# Shaping a nanobody interface against a DUF2087 protein

The target is a DUF2087 domain-containing protein from Cyanophyceae, possibly one domain of a longer chain: MIGRDQVKKMLSRLLNGGLLNRLPKKFSDTELLMASAASSFSAKQQYSEQEVNDHLVNWLRGFTDPTGLDHVTVRRCLIDLKFLLRNPSGSSYWTNEAKISSVLALEARSIHPRDVLSEIQREREARKRVARNDHE

The starting binder is a nanobody (VHH) of 118 residues: EVQLQESGGGLVQAGGSLRLSCAASGSIAGALQLGWYRQAPGKQREVVAVIVGRDKTDYVDSVKGRFTISRDNAKNTVYLQMNSLKPEDTAVYYCNVILEFPEITQEWGKGTLVTVSS

Backbone model:
């Protein structure tokens, strides 16, 4: 299982170029990103498919480009990797807490990719100010 | 289908200790995960401690060094030893058991209230 610093390092690498527009090419990065998405759902709560969609649209906002990576792609990946479970009829979805814990340490569940991207952007603006001051 | 019943909650002064128990109606020996979650008034339910597979434990930062999760497979019971309790530990505590066989199921207890007075 992966701790806070390792999750932040992975997300910083994925988001260094700005908005994410596809699932990561490296499978372990995709698995880690999906564990992060799943951990944002409430444990024990059952969700309809529309509630899953609405949750994922909101969760993806601010760090993804929806023309390249949307909530449908993420929902399917969550199910395929067993982070999200559903009954046979598809009327109810819930998190697989064991699968999430197998990937993410509990301390790492609070990390949101949106916040990591914001930190990258703040650091870049700070470097630009230092660089301008050095020239003057 | 496995049923879970928590016990051991109550009122305790800050700095005190409590031991929570979660009795399962069936075997927990093969569980994928055993866990304790809590929900404070007006807050979302949060994970507190888990046992992943046989013996790998993990804890949320706020309880590390103070809480210990354990199991007794012969009694089909999960425990949470809570030491050095703080008022912010006040919550309803829920037991969780995840079984794989024959299908993945996630069983939840009804909860036990822990109140820590200052």
């Amino acid at each position: 299982m992966i701790g806070r610093d390792q999750v932040k390092k992975m997300l910083s690498r994925l988001l260094n170029g700005g908005l994410l527009n596809r699932l990561p090419k490296k499978f372990s990065d995709t698995e880690l990103l999906m564990a992060s998405a799943a951990s944002s759902f409430s444990a024990k709560q059952q969700y309809s498919e529309q509630e899953v969609n609405d949750h994922l649209v909101n969760w993806l906002r601010g760090f993804t480009d929806p023309t390249g990576l949307d909530h449908v792609t993420v929902r399917r990946c969550l199910i395929d990797l067993k982070f999200l479970l559903r009954n046979p009829s598809g009327s109810s979805y819930w998190t697989n807490e064991a699968k999430i814990s197998s990937v993410l340490a509990l301390e790492a569940r609070s990390i949101h990719p949106r916040d990591v991207l914001s930190e990258i952007q703040r650091e870049r603006e700070a470097r630009k100010r230092v660089a301008r001051n050095d020239h003057e | 289908e496995v049923q879970l019943q928590e016990s051991g909650g109550g009122l305790v002064q800050a700095g005190g200790s409590l031991r929570l128990s979660c009795a399962a109606s069936g075997s927990i020996a093969g569980a994928l995960q055993l866990g304790w979650y809590r929900q404070a008034p007006g807050k979302q339910r949060e994970v507190v401690a888990v046992i992943v597979g046989r013996d790998k434990t993990d804890y949320v930062d706020s309880v590390k060094g103070r809480f210990t999760i354990s199991r007794d497979n012969a009694k089909n019971t999960v425990y949470l030893q809570m030491n050095s309790l703080k008022p912010e530990d006040t919550a309803v505590y829920y037991c969780n058991v995840i079984l794989e066989f024959p299908e993945i199921t996630q069983e939840w207890g009804k909860g036990t209230l822990v109140t820590v007075s200052s």

The site includes a helical surface of the target bearing Glu97, Ala98, Ser101 and Leu106, flanked by Met1, the loop around Lys44 and the strand residue Leu85. The binder meets it with its three complementarity-determining regions (CDRs) and part of its framework. Residues are numbered sequentially along each chain, without an antibody numbering scheme.

None of these binders has been made or tested; all structures and binding effects are computed. Each trial alters the parent sequence, meaning the best binder so far, and is compared with it.

## CDR3 beside the target's Glu97

Trial 1 makes the change Gln106→Asp in CDR3, where the glutamine hydrogen-bonds to the backbone of target Thr95 and Glu97. When the change is introduced, the complex is predicted to be weaker, and the parent stays. The variant has no reliable modelled pose, so its contacts are unknown. Aspartate is shorter, cannot donate hydrogen bonds when ionized and would bring negative charge near target Glu97, any of which could contribute.

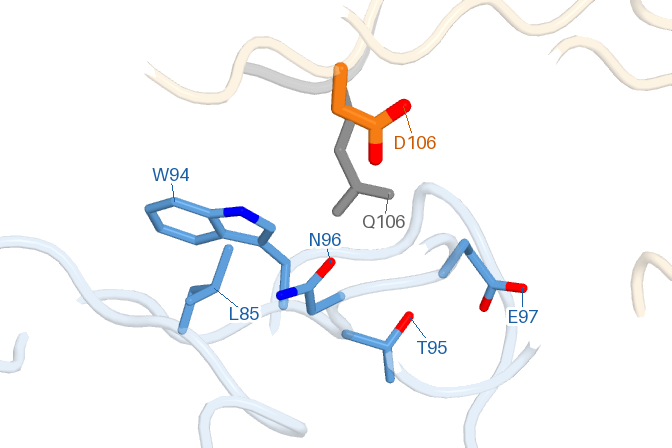
Gln106→Asp near target Trp94, Thr95 and Glu97, with the old side chain gray, the new one orange and target residues blue. In every panel, a dashed line is a polar contact in that particular model; a bond that most other predictions lack is treated as absent in the text.

Trial 2 makes Ile98→Trp, also in CDR3. The isoleucine rests against target Glu97 and Ala98. The variant's predicted affinity increases, and it becomes the parent. Tryptophan keeps those contacts and reaches target Leu85 and Asn96, so the broader ring probably helps by covering more surface. Elsewhere, binder Val52 meets target Met1 and Ser101, while binder Gln106 loses its bond to target Thr95.

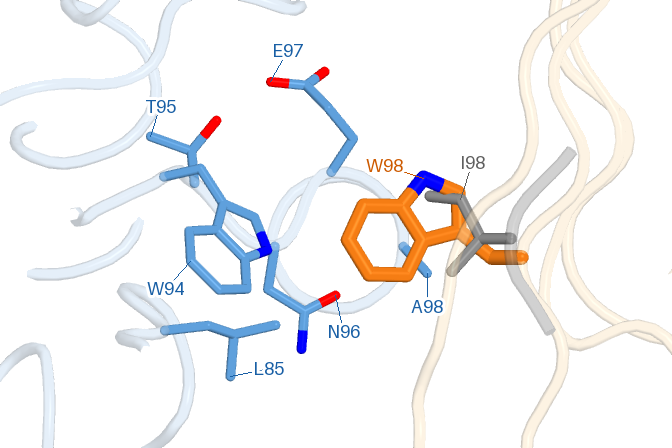
Ile98→Trp with target Leu85, Asn96, Glu97 and Ala98.

## CDR1 and CDR2 on the helical surface

Trial 3 makes Gln33→Arg in CDR1. The glutamine lies against target Ala98 and hydrogen-bonds to target Ser101. In predicted binding, the change makes the binder far inferior to the parent, and it is dropped. No dependable pose emerges. Although the acidic target Glu97 is nearby, a long, charged side chain may be hard to accommodate against this helix.

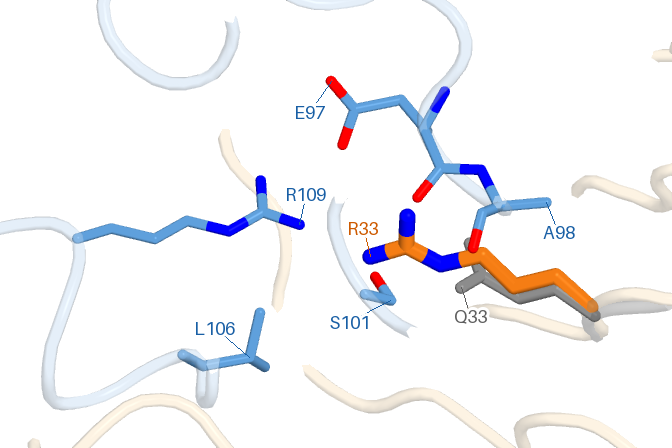
Gln33→Arg, laid onto the parent's pose, near target Glu97, Ala98 and Ser101.

Trial 4 makes Asp58→Thr in CDR2. The aspartate touches target Met1 and Leu106 and hydrogen-bonds to the backbone of the latter. The variant is expected to bind much less tightly, so Asp58 stays. The model cannot place this binder with confidence. A carboxylate is a good acceptor for a backbone NH, and threonine's hydroxyl may lack the reach or geometry to replace it.

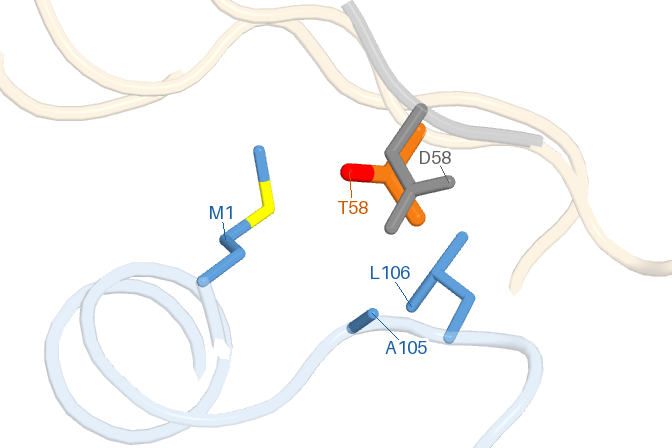
Asp58→Thr, laid onto the parent's pose, beside target Met1, Ala105 and Leu106.

## CDR3 and neighbouring CDR1

Trial 5 makes Gln106→Met. In the present parent, this glutamine only grazes target Trp94. With methionine introduced, the modelled complex is tighter, and the change is kept. Met106 has no persistent target contact, although binder Tyr37 regains its packing against target Glu97. The contacts do not clearly explain the gain; perhaps an uncharged, flexible side chain suits a position where aspartate fared poorly.

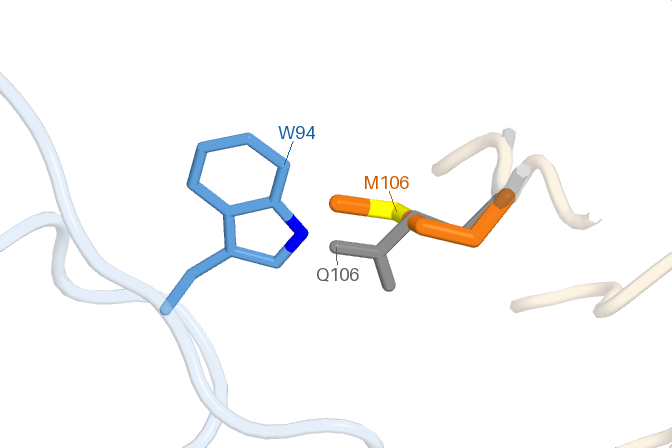
Gln106→Met beside target Trp94.

Trial 6 makes Pro102→Lys at a CDR3 position with no lasting target contact. The variant's computed affinity increases, and Lys102 enters the parent. The lysine makes no lasting contact either. Since proline restricts the backbone, its removal may let the loop settle differently, but the contacts offer no explanation.

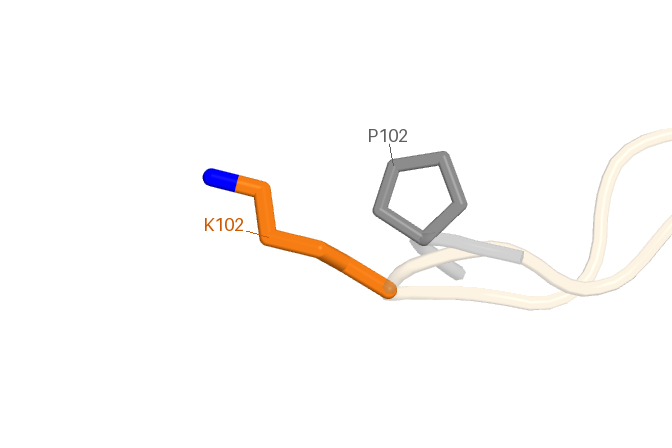
Pro102→Lys, with no target residue close enough to be drawn.

Trial 7 makes Asn96→Asp at the base of CDR3, where the asparagine does not consistently touch the target. The change is predicted to make the binder inferior to the parent, and it is not kept. Yet Asp96 packs against target Lys44 and forms a salt bridge with it. Binder Arg45 leaves that lysine, and binder Val52 loses contact with target Ser101. The new charge pair may not repay the cost of shedding water and rearranging its neighbours.

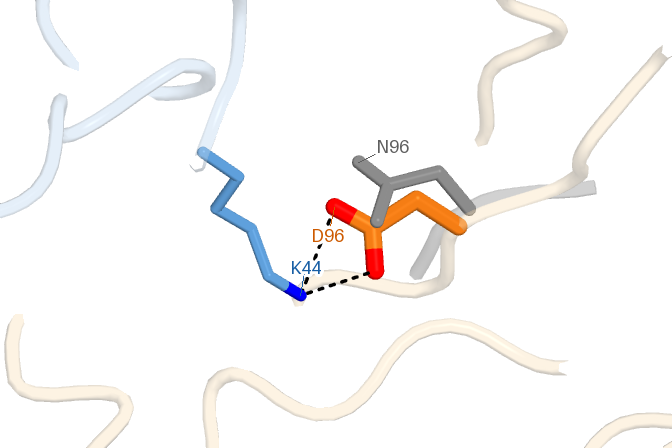
Asn96→Asp beside target Lys44.

Trial 8 combines Gln33→Tyr, Asn96→Asp and Phe101→Pro. Gln33 still contacts target Ala98 and Ser101, whereas binder Asn96 and Phe101, both in CDR3, have no regular partners. The variant is expected to bind more tightly, and all three changes are carried forward.

Tyr33 lies across target Glu97, Ala98 and Ser101, Asp96 again pairs with target Lys44, and the backbone of Pro101 hydrogen-bonds to target Trp94. Binder Ile104 now meets that tryptophan, and binder Met106 reaches target Lys44 and Gln46. Because Asp96 alone was unfavourable, the gain probably needs one or both of its companions, but the trial cannot divide the credit.

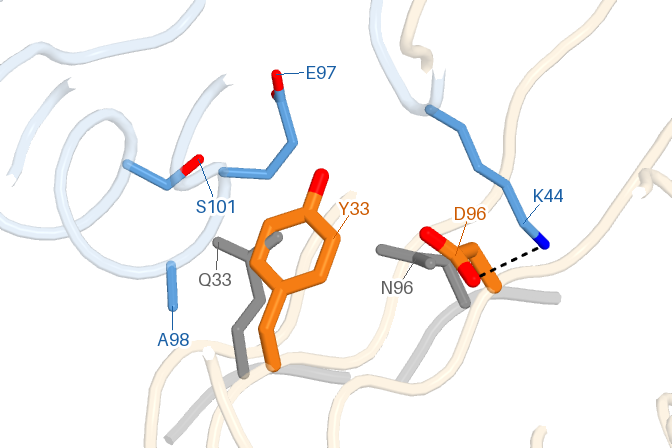
Gln33→Tyr and Asn96→Asp with target Lys44, Glu97, Ala98 and Ser101.

Trial 9 makes Trp98→Ile, restoring the starting residue. The tryptophan now contacts target Asn96 and Glu97, but no longer Leu85 or Ala98. When isoleucine returns, the predicted complex is tighter, and this variant becomes the parent. Ile98 only brushes target Glu97 and Ala98, while binder Pro101 gains contact with target Asn96. With Tyr33 covering the helix, the large ring that helped in trial 2 may have become redundant or crowded.

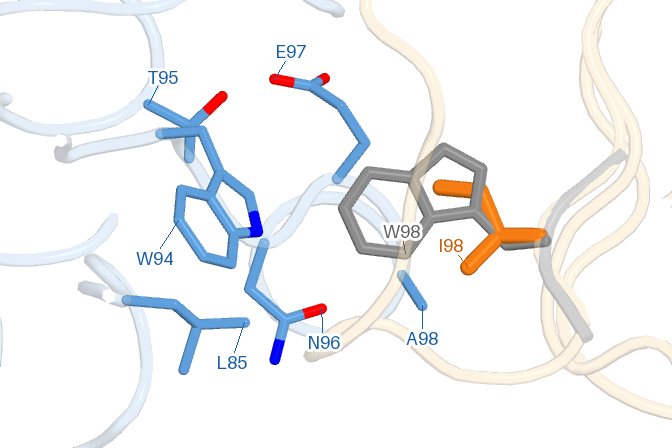
Trp98→Ile near target Asn96, Glu97 and Ala98.

## The CDR2 edge and the loop contacts

Trial 10 makes Tyr59→Met in CDR2, where the tyrosine skims target Leu106 and Glu107. The variant's predicted affinity is roughly maintained, and the parent is unchanged. Methionine also makes only light contact with target Leu106, suggesting that the aromatic ring contributes little here.

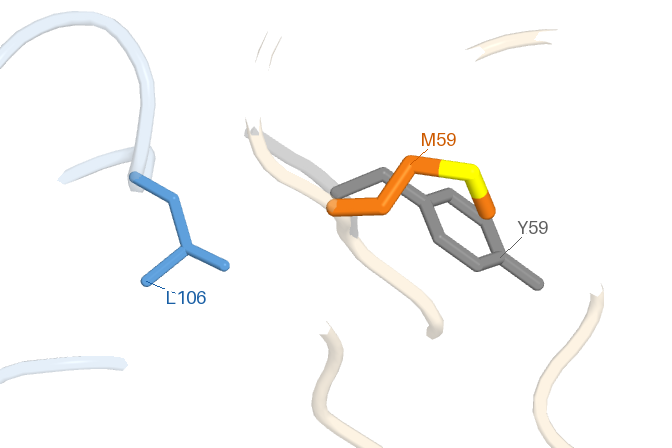
Tyr59→Met beside target Leu106.

Trial 11 makes Lys102→Pro. The lysine now sits near target Lys82, a potentially repulsive pairing. In modelled binding, the change makes the binder inferior to the parent, so Lys102 remains. Pro102 lightly touches target Leu85 and Trp94, but binder Pro101 loses its hydrogen bond to target Trp94 and its packing against target Asn96. Consecutive prolines may constrain the loop in a way that outweighs any relief from repulsion. As in trial 6, lysine is preferred.

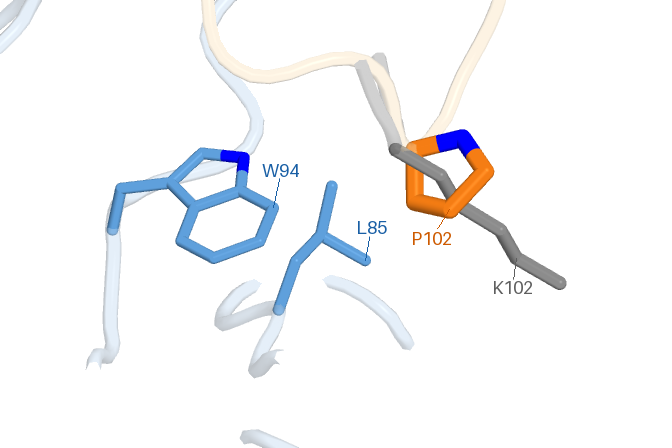
Lys102→Pro near target Leu85 and Trp94.

Trial 12 makes Asp58→Val. The aspartate nestles against target Met1, Ala105 and Leu106 and retains its backbone hydrogen bond. Taken alone, the change is predicted to loosen binding greatly, and it is discarded. No credible pose is found. Valine might seem suited to these nonpolar neighbours, but its side chain cannot hydrogen-bond. Together with the threonine result, this suggests a need for aspartate's carboxylate, a poor tolerance of β-branching, or both.

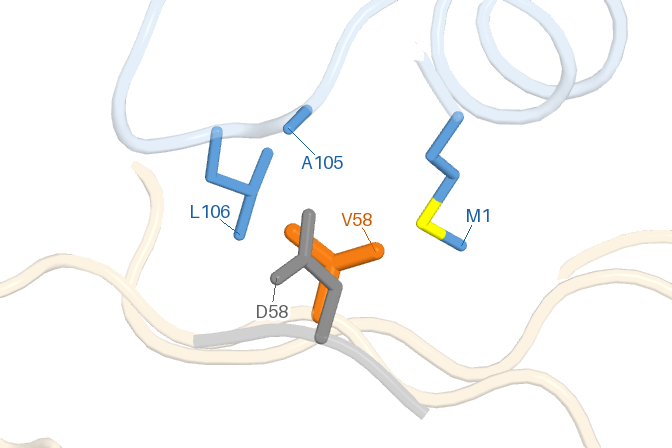
Asp58→Val, laid onto the parent's pose, beside target Met1, Ala105 and Leu106.

Trial 13 combines Tyr33→Ser, Lys56→Glu and Pro101→Phe. Tyr33 covers target Glu97, Ala98 and Ser101, Lys56 in CDR2 touches target Met1, and Pro101 engages target Trp94 and Asn96. With these changes, the computed complex is far weaker, and none is kept. Ser33 reaches only target Ala98. Glu56 still touches target Met1, and Phe101 meets target Asn96 but lacks the bond to Trp94. Reduced helix coverage and the missing bond are both plausible causes, though no change is isolated.

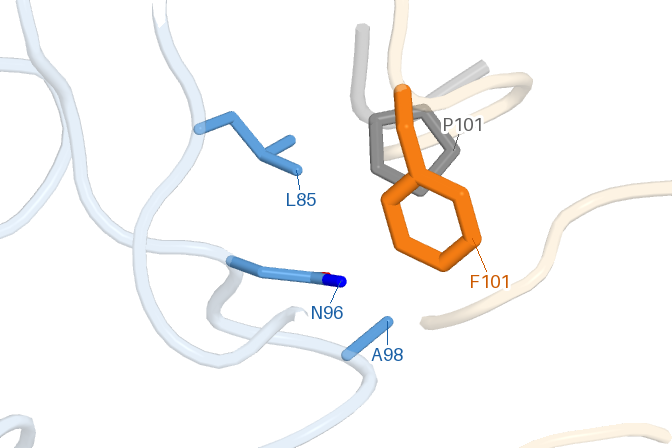
Pro101→Phe near target Leu85, Asn96 and Ala98.

Trial 14 combines Thr57→Leu, Asp96→Trp and Ile104→Val. Thr57 in CDR2 has no stable target contact, Asp96 pairs with target Lys44, and Ile104 rests on target Trp94. The variant's predicted affinity decreases sharply, and the parent stands. Leu57 finds no partner, and Val104 keeps the contact with target Trp94. Trp96 lies against target Lys44 and Glu97 but cannot form the salt bridge. That loss, or the added bulk, may be responsible, although the other changes could also contribute.

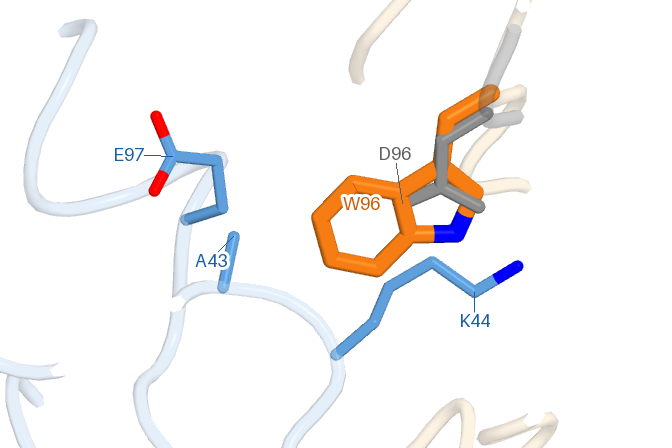
Asp96→Trp with target Ala43, Lys44 and Glu97.

## Aromatic positions along the helices

Trial 15 makes Tyr59→Phe, removing the hydroxyl from a residue that just reaches target Leu106 and Glu107. In predicted binding, the variant is about on par with the parent, which keeps Tyr59. Phenylalanine makes the same glancing contacts, so the hydroxyl appears dispensable.

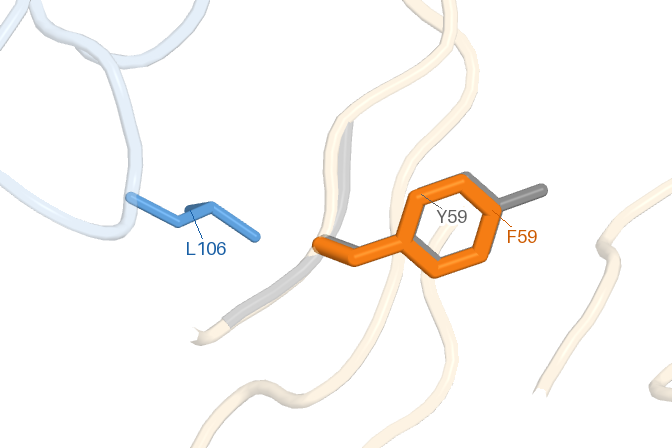
Tyr59→Phe beside target Leu106.

Trial 16 makes Tyr33→Asp, replacing the ring that spans target Glu97, Ala98 and Ser101. The variant is expected to bind far less tightly, and Tyr33 stays. Asp33 touches target Ala98 and hydrogen-bonds to target Ser101, as the starting glutamine did, but loses contact with target Glu97. Binder Val52 also parts from target Ser102. The hydrogen bond apparently cannot compensate for reduced packing and a negative charge near the target's glutamate.

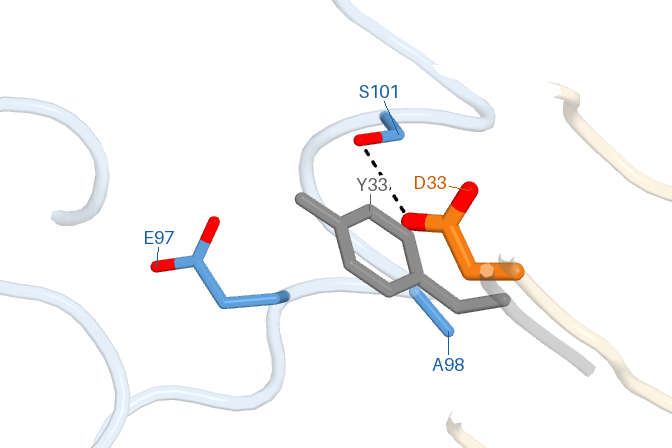
Tyr33→Asp with target Glu97, Ala98 and Ser101.

Trial 17 makes Tyr59→Pro at the position lightly touching target Leu106 and Glu107. When proline is introduced, the modelled complex is much weaker, and the change is rejected. Pro59 has no sustained target contact, and the binder's pose shifts. Since methionine and phenylalanine are tolerated, the problem probably lies in the backbone: proline lacks an amide hydrogen and may distort the segment carrying Asp58.

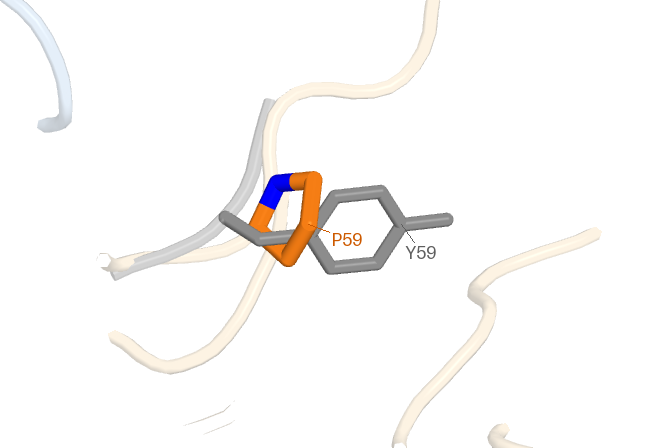
Tyr59→Pro, with the parent laid onto the new pose and no target residue close enough to be drawn.

## The resulting interface

The best design overall comes from trial 9: EVQLQESGGGLVQAGGSLRLSCAASGSIAGALYLGWYRQAPGKQREVVAVIVGRDKTDYVDSVKGRFTISRDNAKNTVYLQMNSLKPEDTAVYYCDVILEPKEITMEWGKGTLVTVSS

It differs from the start by Gln33→Tyr, Asn96→Asp, Phe101→Pro, Pro102→Lys and Gln106→Met. It is predicted to bind far better than the starting binder, and its interface is modelled with confidence.

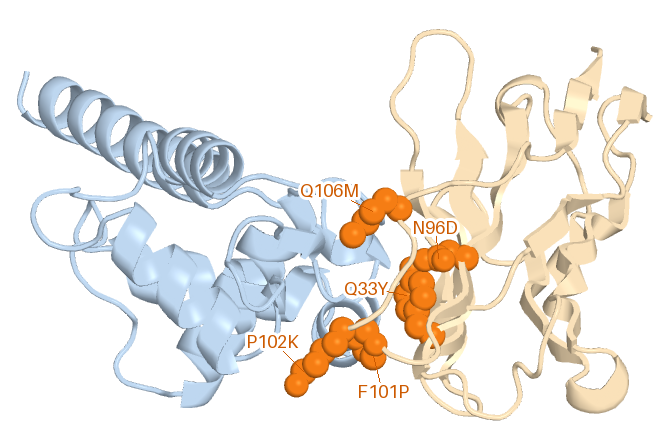
The whole final complex, with the target pale blue, the binder pale orange and the side chains that differ from the start as orange spheres.

On the target's helical surface, the predictions favor a broad, uncharged side chain such as tyrosine at binder position 33, with the smaller isoleucine at 98 once that ring is present. They favor aspartate at 58 for the backbone of target Leu106. Binder Val47, Val50 and Val60 surround that leucine, while binder Asp61 and Lys64 pair with target Arg4 and Glu107, although no trial varies these framework and CDR2 residues.

Around target Lys44 and Trp94, the predictions favor Asp96 and Pro101 as part of a combination with Tyr33, together with lysine over proline at binder position 102 and flexible, nonpolar methionine at 106. Binder position 59 accepts tyrosine, phenylalanine or methionine. The choices to avoid are arginine or aspartate at 33, threonine or valine at 58, aspartate at 106, and proline at 59 or 102.